The target is an SseB protein N-terminal domain-containing protein from Streptosporangiaceae.

Target sequence (residues named without a prefix): MSDIPLFVPIRIGASFLSLRLFRTPSGTRTAVAFSSSARLAEVLGAEQPWTRISEPGLRGLLQDLGVVGVVVDPTVTPVQRVA

Starting antibody Fv (heavy chain H: and light chain L:, each numbered sequentially): VH: QVQLVQSGAEVKKPGSSVKVSCKASGYIFPIQYDHWVRQAPGQGLEWIGYILDFLDKIEYNQKFKDKATITADESTNTAYMELSSLRSEDTAVYYCARVFFFRDYWGQGTLVTVSS VL: DIQMTQSPSTLSASVGDRVTITCSASSSIDGLHWYQQKPGKAPKLLIYTDDNLRSGVPARFSGSGSGTEFTLTISSLQPDDFATYYCHQPGKRPITFGQGTKVEVK

In silico complex, binder last:
């Protein structure tokens, strides 16, 4: 288990944070995480809010959301978004 | 794990002020909302406002804009709410709540009683 | 301000009963939370964003609804479930709560 944190896209809401999730072509929800904020900005844009989180922390959040999929460091566009 | 411990109960006279503290211990989130909520005796929950720690953004319920002042001290991981010009109708239990995504952590509540 | 109205205000029930609590918003909202509160204790989040059950909350709790009409259901009431329940809209300031529904022993 790496000590290096992950960076995840978020939405800053009126009273709480939401994790930005993506859909696979089959319609299943998945998370996207990055090894750096620079990689996140390259793929999702410089204006995309994010937070650091540990891998165990992210796993806990995804378990609570019932989300089992995560893609780390997608290289071009989020693969799970068919738009 | 995060624990929130609030300052003790206060009995205040009308026209005075009170400052309630909410000290967090345990895991520190990089970004979270610290909310204040009150509950008058036998009544429901009423949102006062929040501080979004990371951005130093403070939002108030308009009803409490001139009543409450929310601050935080990052060095002690403590949030504060000061209530001014206290009236008898301000008697309530005041809660702090820290929110990180869908995880919320509540203080034990602070009873503020305003009586002559 | 979005007004949240719960029904009923008080509900008498026995262990094993199916309990249904409704919450109506004065205008459409983009998500609703349900809280449980026991006497002398802080509220506890049960369900976030309409129907997402928080980890560690028993499966007998469920939420449904959208727009302006929402429902909390307890499929088989247990002794631990006697409490007051609040709906809560977190999406527009000022953040508002329903007036509460007290579920008490019949």
């Amino acid at each position: 288990m790496s000590d290096i944190p992950l960076f995840v896209p978020i939405r800053i809401g009126a009273s709480f944070l939401s994790l930005r999730l993506f859909r696979t072509p089959s319609g299943t929800r998945t998370a996207v995480a990055f090894s750096s904020s620079a990689r996140l900005a390259e793929v999702l844009g410089a204006e995309q809010p994010w937070t650091r989180i540990s891998e165990p922390g992210l796993r806990g959040l995804l378990q609570d959301l019932g989300v089992v999929g995560v893609v780390v460091d997608p290289t071009v566009t989020p693969v799970q978004r068919v738009a | 794990q995060v624990q929130l411990v609030q300052s003790g109960a206060e009995v205040k006279k009308p026209g005075s002020s009170v400052k309630v503290s909410c000290k967090a211990s345990g895991y520190i989130f990089p970004i979270q909302y610290d909310h204040w909520v009150r509950q008058a005796p036998g009544q429901g929950l009423e949102w006062i406002g929040y501080i979004l720690d990371f951005l130093d953004k403070i939002e108030y319920n308009q009803k409490f804009k001139d009543k409450a002042t929310i601050t935080a001290d990052e060095s002690t991981n403590t949030a504060y709410m000061e209530l001014s010009s206290l009236r008898s109708e301000d008697t309530a239990v005041y809660y702090c709540a820290r929110v990180f995504f869908f995880r919320d952590y509540w203080g034990q509540g602070t009873l503020v009683t305003v009586s002559s | 301000d979005i007004q949240m109205t719960q029904s009923p205000s008080t509900l008498s029930a026995s262990v094993g009963d199916r309990v249904t609590i409704t919450c109506s918003a004065s205008s459409s909202i983009d998500g609703l939370h349900w809280y449980q509160q026991k006497p002398g204790k802080a509220p506890k989040l049960l369900i976030y964003t309409d129907d997402n059950l928080r980890s560690g909350v028993p499966a007998r709790f469920s939420g449904s609804g959208s727009g302006t009409e929402f429902t909390l259901t307890i499929s088989s009431l247990q002794p631990d479930d006697f409490a007051t329940y609040y709906c809560h809209q977190p999406g527009k300031r000022p953040i508002t709560f329903g007036q509460g529904t007290k579920v008490e022993v019949k």

No experiment stands behind the structures or binding outcomes here; all are predictions.

## Round 1: H:Val99

H:Val99, in CDR-H3, rests against target Phe16. What verdict describes the predicted effect of H:p.Val99Ser on binding?

Decline. The variant cannot be placed reliably on the target, perhaps because polar serine is a poor partner for the phenyl ring. The starting design remains the parent sequence, the one on which substitutions are made.

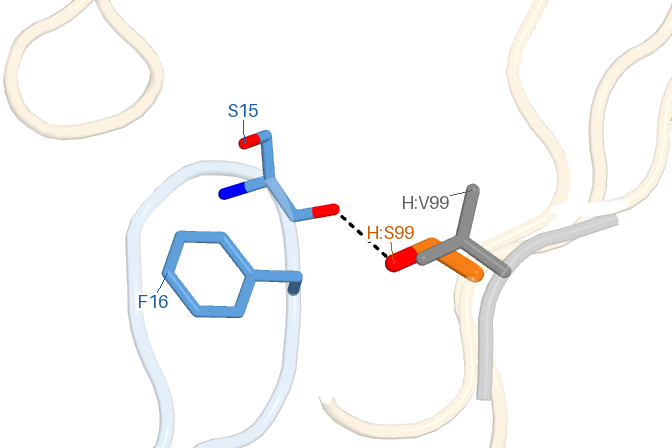
H:p.Val99Ser beside target Ser15 and Phe16, with the old side chain gray, the new one orange and target residues blue. These views use one predicted model apiece and draw its polar contacts as dashes; the text follows the consensus of the predictions, so the two can differ.

## Round 2: CDR-H1 and CDR-L1

H:Ile31 touches Leu17, while H:Phe29, H:Gln32 and L:Gly31 have no lasting target contact. What do H:p.Phe29Tyr, H:p.Ile31Ala, H:p.Gln32Tyr and L:p.Gly31Tyr together do to predicted affinity?

They raise it, and all four enter the parent sequence. L:Tyr31 now lies against Phe16, H:Ala31 only grazes Leu17 and Thr51, and neither new heavy-chain tyrosine engages steadily. Added aromatic cover for Phe16 is a plausible reason, though no substitution is tested alone.

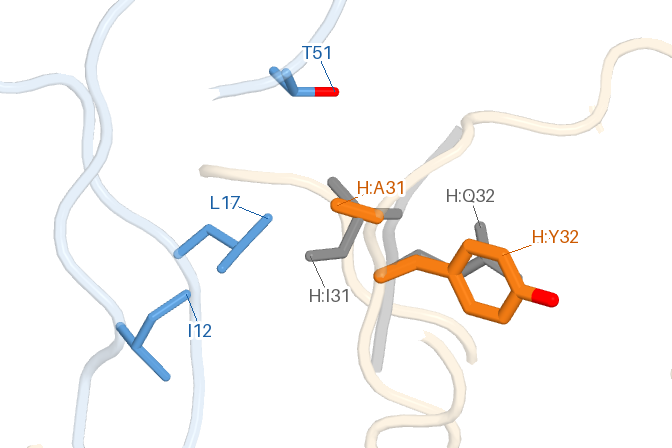
H:p.Ile31Ala and H:p.Gln32Tyr with target Ile12, Leu17 and Thr51.

## Round 3: Ring side chains in both chains

H:Tyr33 hydrogen-bonds to the Gly13 backbone and lies along Ser15, Phe16 and Leu17. H:His35 and L:Tyr48 bond to the backbones of Ser15 and Asp64 respectively, and L:Tyr31 touches Phe16. Does combining H:p.Tyr33Lys, H:p.His35Tyr, L:p.Tyr31Phe and L:p.Tyr48His damage binding?

It does; predicted binding suffers badly, and the set is dropped. No dependable complex emerges, possibly because several hydrogen-bonding groups change reach and shape at once.

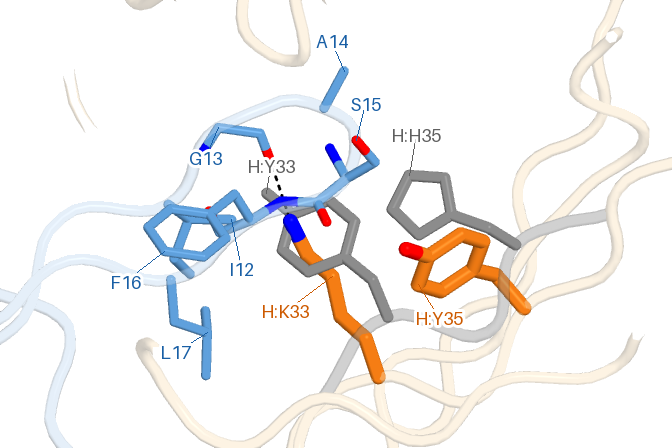
H:p.Tyr33Lys and H:p.His35Tyr with target residues Ile12 through Leu17.

## Round 4: Around target Phe16

H:Tyr33, H:Val99 and L:Pro90 all touch Phe16, and the proline's backbone hydrogen-bonds to Ser15. Do H:p.Tyr33Ile, H:p.Val99Ser and L:p.Pro90Asn weaken the interaction?

Yes, the modelled interaction weakens greatly, so the parent sequence stands. The variant's position is uncertain, but the substitutions probably dismantle the largely nonpolar surroundings of Phe16.

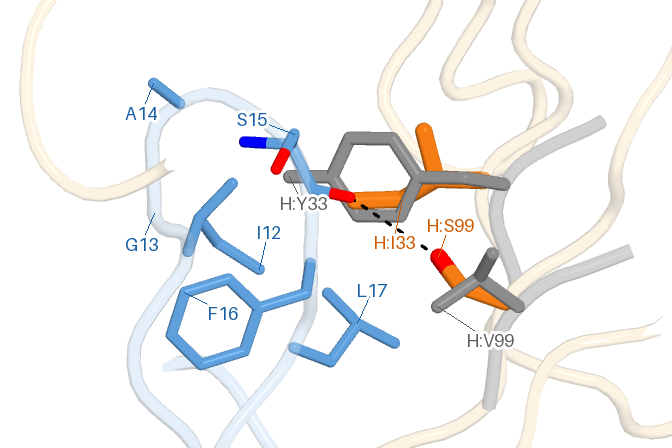
H:p.Tyr33Ile and H:p.Val99Ser with target residues Ile12 through Leu17.

## Round 5: CDR-H1 and CDR-L3

H:Ala31 brushes Leu17 and Thr51, while H:His35 and L:Pro90 both hydrogen-bond to Ser15. Can the combination of H:p.Ala31Asn, H:p.His35Gln and L:p.Pro90Phe be regarded as beneficial?

No, it is predicted to be highly detrimental and is not kept. With no trustworthy structure, crowding by phenylalanine and disturbed bonding to Ser15 are only guesses at the cause.

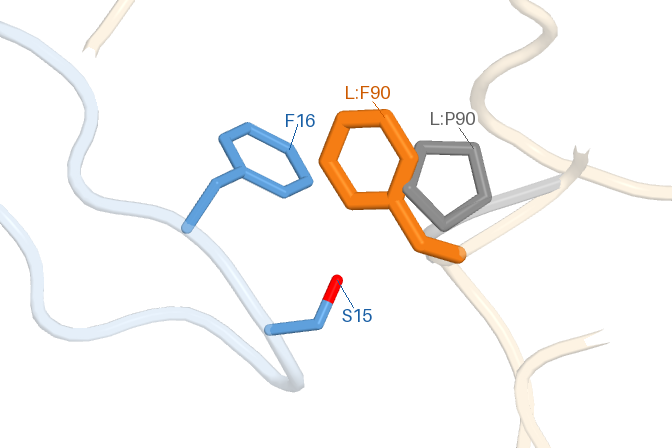
L:p.Pro90Phe with target Ser15 and Phe16, the variant laid onto the parent sequence's pose.

## Round 6: H:Phe101

H:Phe101, in CDR-H3, nestles among Ile10, Leu17, Ser18, Leu19, Thr51 and Leu61. Is predicted binding tighter, looser or the same with H:p.Phe101Ser?

Much looser, so phenylalanine stays. The variant has no well-defined place on the target. Serine is presumably too small and polar for this mostly hydrophobic patch.

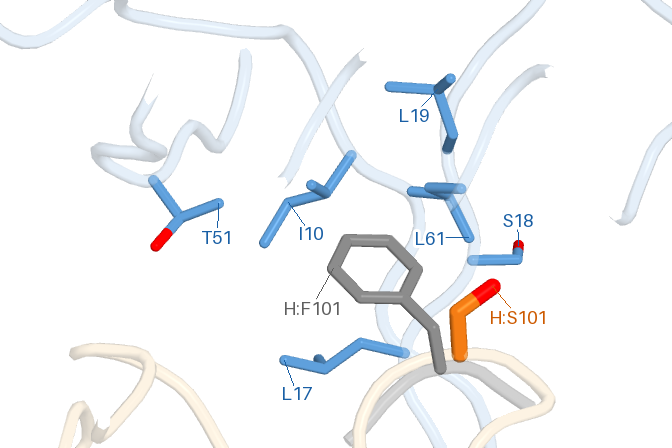
H:p.Phe101Ser with target Ile10, Leu17, Ser18, Leu19, Thr51 and Leu61.

## Round 7: Heavy loops and light framework

H:Pro30 skims Thr51 and Arg52, while H:His35, H:Tyr50 and L:Tyr48 bond to the backbones of Ser15, Ala14 and Asp64 respectively. In brief, what follows from H:p.Pro30Leu, H:p.His35Arg, H:p.Tyr50His and L:p.Tyr48Asp?

A steep decline in predicted binding, and none is retained. The new contacts cannot be read with confidence. Charged side chains of different lengths may be unable to reproduce the backbone hydrogen bonds.

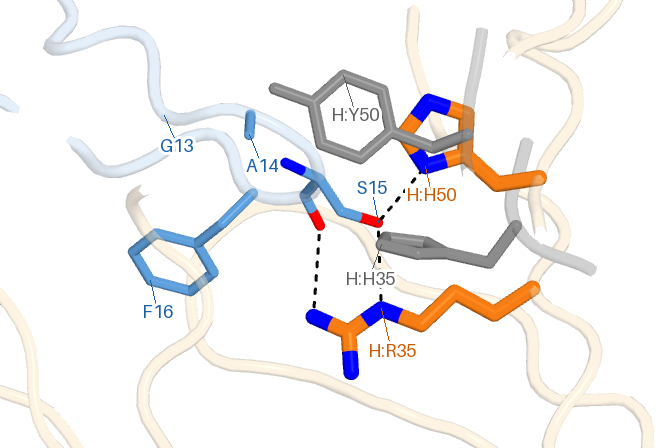
H:p.Tyr50His and H:p.His35Arg with target Gly13, Ala14, Ser15 and Phe16.

## Round 8: Rings and arginines

H:His35 bonds to Ser15, H:Phe101 occupies the hydrophobic patch, H:Arg103 forms a salt bridge with Asp64, and L:Arg93 bonds to the Ala14 backbone. What do H:p.His35Leu, H:p.Phe101Leu, H:p.Arg103Met and L:p.Arg93Ser do to computed affinity?

They lower it sharply, leaving the parent sequence unchanged. No reliable binding arrangement is found. Leucine and methionine cannot replace the polar interactions, and losing the phenyl ring may add to the cost.

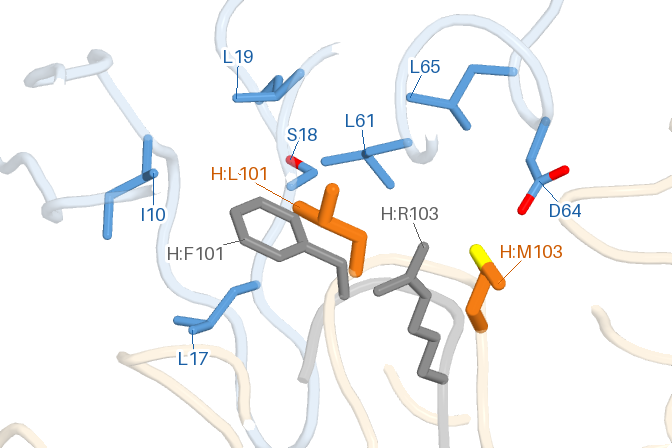
H:p.Phe101Leu and H:p.Arg103Met with target Ile10, Leu17, Leu19, Leu61 and Asp64.

## Round 9: CDR-H2

H:Leu55 touches Ile12, whereas H:Asp53 and H:Lys57 make no consistent contact. Do H:p.Asp53Pro, H:p.Leu55Tyr and H:p.Lys57Arg damage binding?

They don't; predicted binding improves, and all three join the parent sequence. H:Tyr55 meets Ile12 and Pro49 and hydrogen-bonds to the Trp50 backbone, H:Arg57 leans on Ile12, and H:Pro53 has no steady partner. Elsewhere, H:Phe54 reaches Trp50, H:Tyr29 reaches Ile53 and H:Tyr33 bonds to the Phe16 backbone, while H:Tyr50 releases Ala14 and Ser15. Tyrosine's ring and hydroxyl may suit this mixed surface, and proline may stiffen the loop, but their contributions cannot be separated.

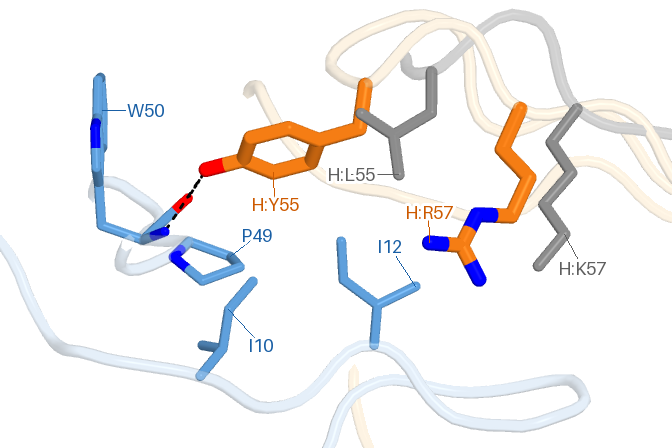
H:p.Leu55Tyr and H:p.Lys57Arg with target Ile10, Ile12, Pro49 and Trp50.

## Round 10: L:Pro90

L:Pro90, in CDR-L3, sits against Phe16 and bonds through its backbone to Ser15. Does L:p.Pro90Asp weaken the interaction?

Yes, the predicted interaction is far weaker, and proline stays. L:Asp90 touches and bonds to Ser15 but leaves Phe16, as does L:Tyr31, although L:His33 gains contact there. H:Phe100 loses Leu17, and L:Arg93 loses its bond to Ala14. A carboxylate beside the nonpolar ring probably unsettles this region.

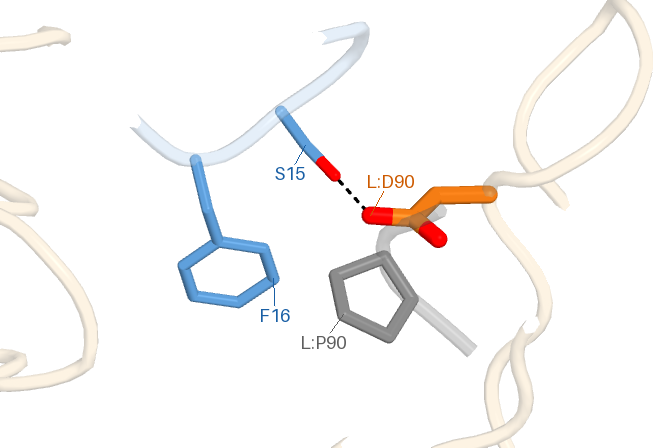
L:p.Pro90Asp with target Ser15 and Phe16.

## Round 11: Three separate loops

H:Pro30 now touches Arg52, H:Phe101 fills its patch, and L:Arg54 has no stable contact. Are H:p.Pro30Gln, H:p.Phe101Ser and L:p.Arg54Met together beneficial?

No, the set is predicted to be detrimental and is discarded. H:Gln30 touches Arg52 and bonds through its backbone to Thr51 and Arg52, while L:Met54 stays unengaged. H:Ser101 makes only a backbone bond with Leu17. H:Phe100 trades Ile53 for Ile10 and Leu61, which apparently fails to make up for the missing ring.

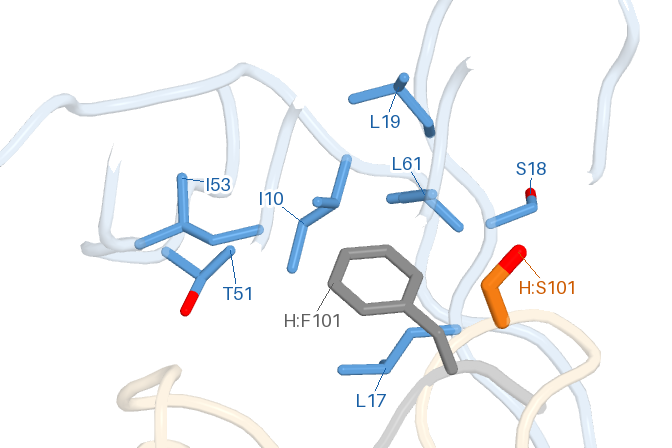
H:p.Phe101Ser with target Ile10, Leu17, Leu19, Thr51, Ile53 and Leu61.

## Round 12: Threonine in CDR-H3

The partners of H:Phe101 include Ile10, Leu19 and Leu61. What is the verdict on H:p.Phe101Thr: tighter, looser or the same?

Far looser by prediction, so the parent sequence holds. H:Thr101 offers just a backbone bond with Leu17. H:Phe100 picks up Leu61, but H:Val99 loses Phe16 and H:Arg57 loses Ile12. Threonine's methyl group seems a poor substitute for a broad ring.

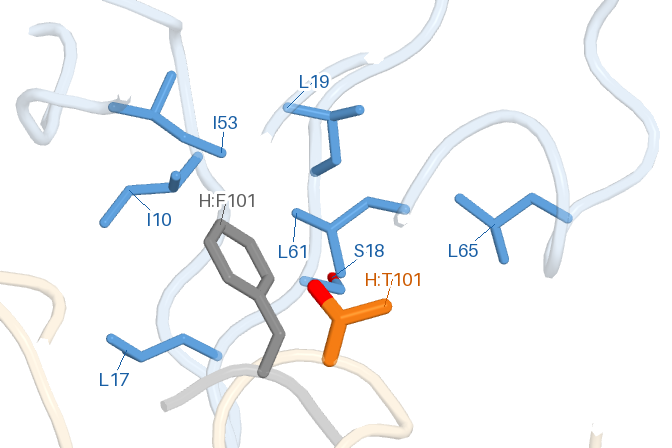
H:p.Phe101Thr with target Ile10, Leu17, Leu19, Ile53, Leu61 and Leu65.

## Round 13: CDR-H3 and CDR-L3

H:Phe101 covers the hydrophobic patch, L:Pro90 engages Ser15 and Phe16, and L:Arg93 holds Ala14. What sums up the effect of H:p.Phe101Ser, L:p.Pro90Asp and L:p.Arg93Leu?

A large decline in computed binding; nothing carries forward. H:Ser101 bonds to the Leu17 and Leu19 backbones, L:Asp90 keeps the proline's contacts, and L:Leu93 hardly reaches Ala14. The new hydrogen bonds appear not to repay the lost packing and the lost bond to Ala14.

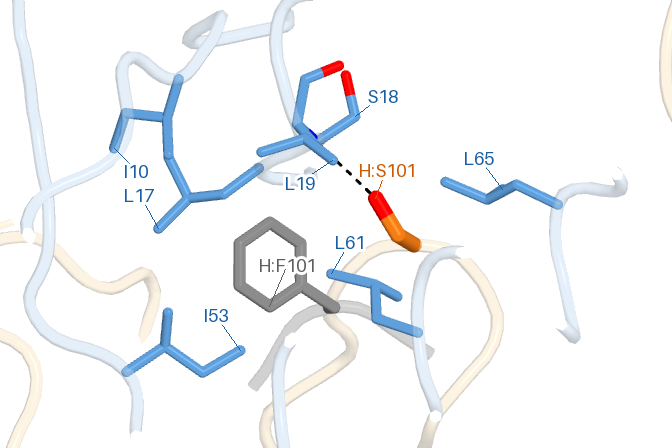
H:p.Phe101Ser with target Ile10, Leu17, Ser18, Leu19, Ile53 and Leu61.

## Round 14: Light-chain loops

L:Asp30 has no regular target partner, L:Pro90 meets Ser15 and Phe16, and L:Ile95 touches Ser15. How do L:p.Asp30Tyr, L:p.Pro90Asp and L:p.Ile95Pro affect predicted affinity?

They lower it greatly and are set aside. L:Tyr30 remains unengaged, L:Asp90 touches Ala14 and bonds to Ser15, and L:Pro95 meets Ala14. Phe16 gains L:His33 and L:Leu45 as neighbours, while H:Phe100 loses Thr51 and Ile53. The shifts suggest a reseated interface, with aspartate a likely contributor given round 10.

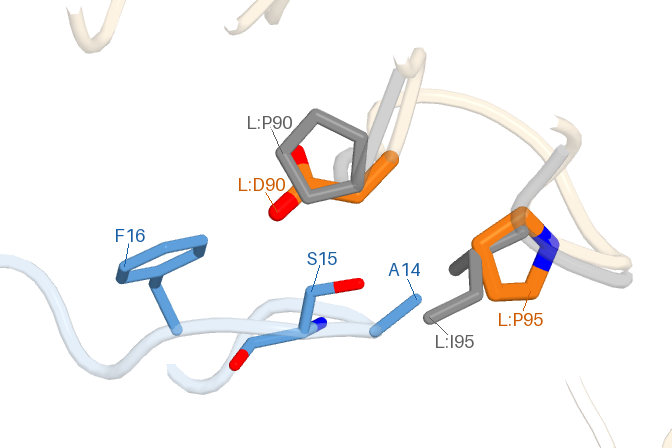
L:p.Pro90Asp and L:p.Ile95Pro with target Ala14, Ser15 and Phe16, the old binder laid onto the new pose.

## Round 15: Serine in CDR-H3

With the revised CDR-H2 in place, H:Phe101 still contacts the patch around Leu17 and Leu19. Does H:p.Phe101Ser alone damage binding here?

It does; modelled binding suffers severely, and phenylalanine is retained. H:Ser101 has only a backbone bond with Leu17, H:Phe100 swaps Ile53 for Leu61, and H:Tyr33 loses its bond to Phe16. The CDR-H2 contacts seem unable to compensate for an underfilled patch.

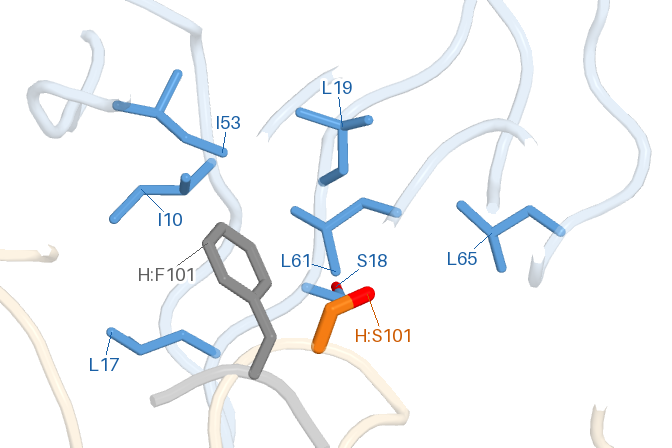
H:p.Phe101Ser with target Ile10, Leu17, Leu19, Ile53, Leu61 and Leu65.

## Round 16: H:Pro30

H:Pro30, in CDR-H1, rests on Arg52. Does H:p.Pro30Gln by itself weaken the interaction?

No, the predicted interaction tightens, and glutamine enters the parent sequence. H:Gln30 lies against Trp50 and Arg52 and hydrogen-bonds to the Arg52 backbone, although H:Tyr29 loses Ile53. Its longer, amide-tipped side chain probably reaches partners that proline cannot. This may also explain why round 11 fares less badly than round 15.

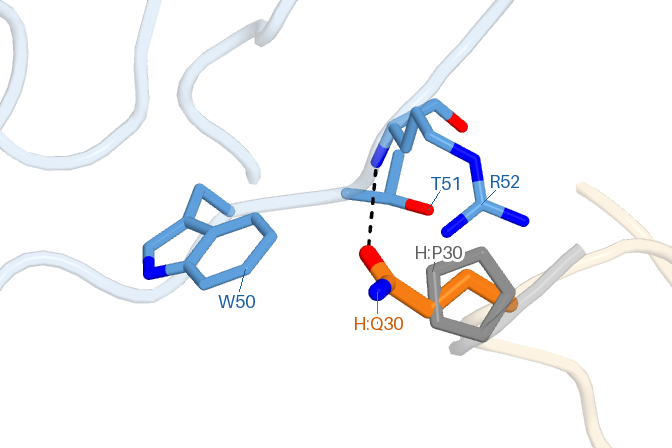
H:p.Pro30Gln with target Trp50, Thr51 and Arg52.

## Round 17: H:Phe101 alongside H:Gln30

H:Phe101 keeps its partners, including Ile10 and Leu61, in the updated parent sequence. Can H:p.Phe101Ser be regarded as beneficial in this setting?

No, it is predicted to be strongly detrimental and is rejected. H:Ser101 again makes only the Leu17 backbone bond. H:Gln30 gains a bond to Thr51 but loses Trp50 and its bond to Arg52. New contacts from H:Tyr29 and H:Leu52 do not appear to offset removal of the ring.

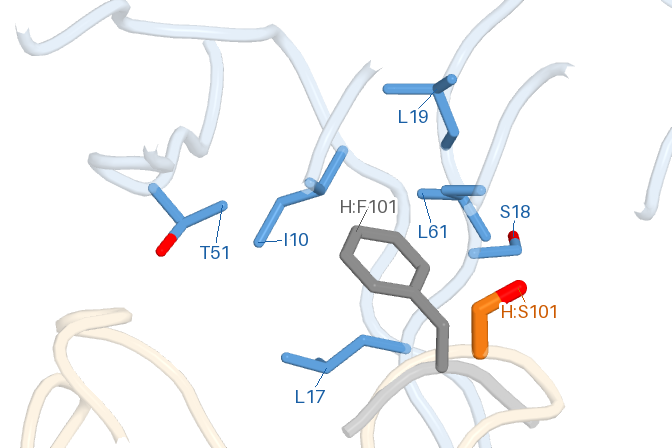
H:p.Phe101Ser with target Ile10, Leu17, Ser18, Leu19, Thr51 and Leu61.

## Round 18: H:Phe54

H:Phe54, in CDR-H2, lies against Trp50. Does H:p.Phe54Leu give tighter, looser or unchanged binding?

Much looser in the prediction, so it is not adopted. H:Leu54 scarcely reaches Trp50, and H:Gln30 loses both Trp50 and Arg52, while H:Tyr29 picks up Arg52, Ile53 and Ser54. Since leucine is also hydrophobic, the size and flat face of the ring probably matter here.

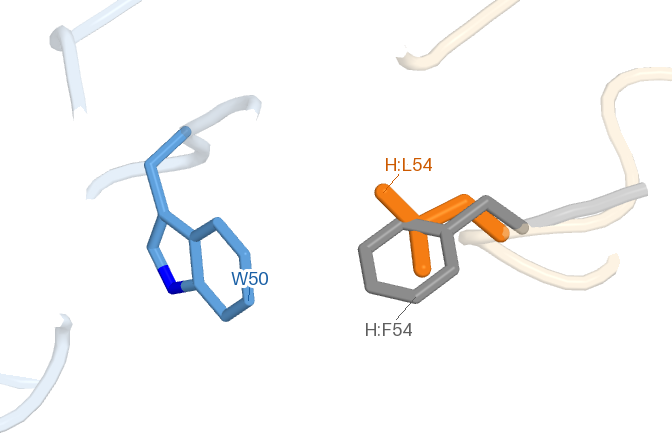
H:p.Phe54Leu with target Trp50.

## Which design comes out best?

The design from round 16 does, with a confidently modelled interface and far better predicted binding than the start. It carries H:p.Phe29Tyr, H:p.Pro30Gln, H:p.Ile31Ala, H:p.Gln32Tyr, H:p.Asp53Pro, H:p.Leu55Tyr, H:p.Lys57Arg and L:p.Gly31Tyr.

Final sequence: VH: QVQLVQSGAEVKKPGSSVKVSCKASGYIYQAYYDHWVRQAPGQGLEWIGYILPFYDRIEYNQKFKDKATITADESTNTAYMELSSLRSEDTAVYYCARVFFFRDYWGQGTLVTVSS VL: DIQMTQSPSTLSASVGDRVTITCSASSSIDYLHWYQQKPGKAPKLLIYTDDNLRSGVPARFSGSGSGTEFTLTISSLQPDDFATYYCHQPGKRPITFGQGTKVEVK

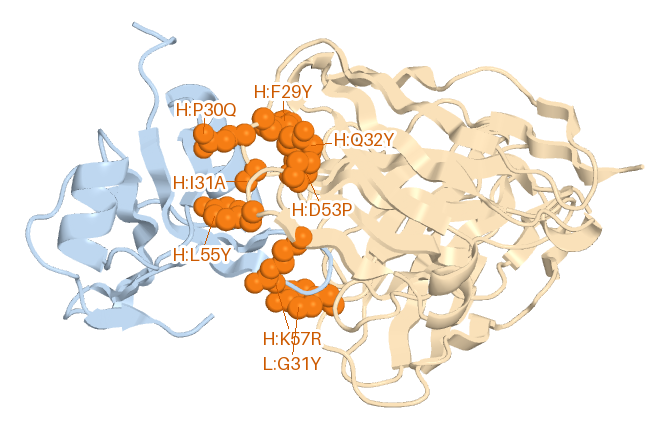
The whole final complex, with the target pale blue, the binder pale orange and side chains that differ from the start as orange spheres.

## What does this target want from a binder?

The predictions favor aromatic rings at H:Phe101, on the patch formed around Ile10, Leu17, Leu19 and Leu61, and at H:Phe54, against Trp50. They also favor compact nonpolar residues beside Phe16, namely H:Val99 and L:Pro90, and a long polar side chain at H:Gln30 to reach Trp50 and the Arg52 backbone. Single substitutions support each of these preferences.

Other preferences rest on grouped substitutions and are less certain. The favored design covers Phe16 with L:Tyr31 and Ile12 with H:Tyr55 and H:Arg57. It also keeps H:Tyr33, H:His35 and L:Arg93 hydrogen-bonded to the target backbone from Gly13 to Phe16.

The predictions argue against serine or threonine in place of H:Phe101, leucine in place of H:Phe54, serine in place of H:Val99 and aspartate in place of L:Pro90. They favor adding hydrogen bonds where the hydrophobic packing stays intact.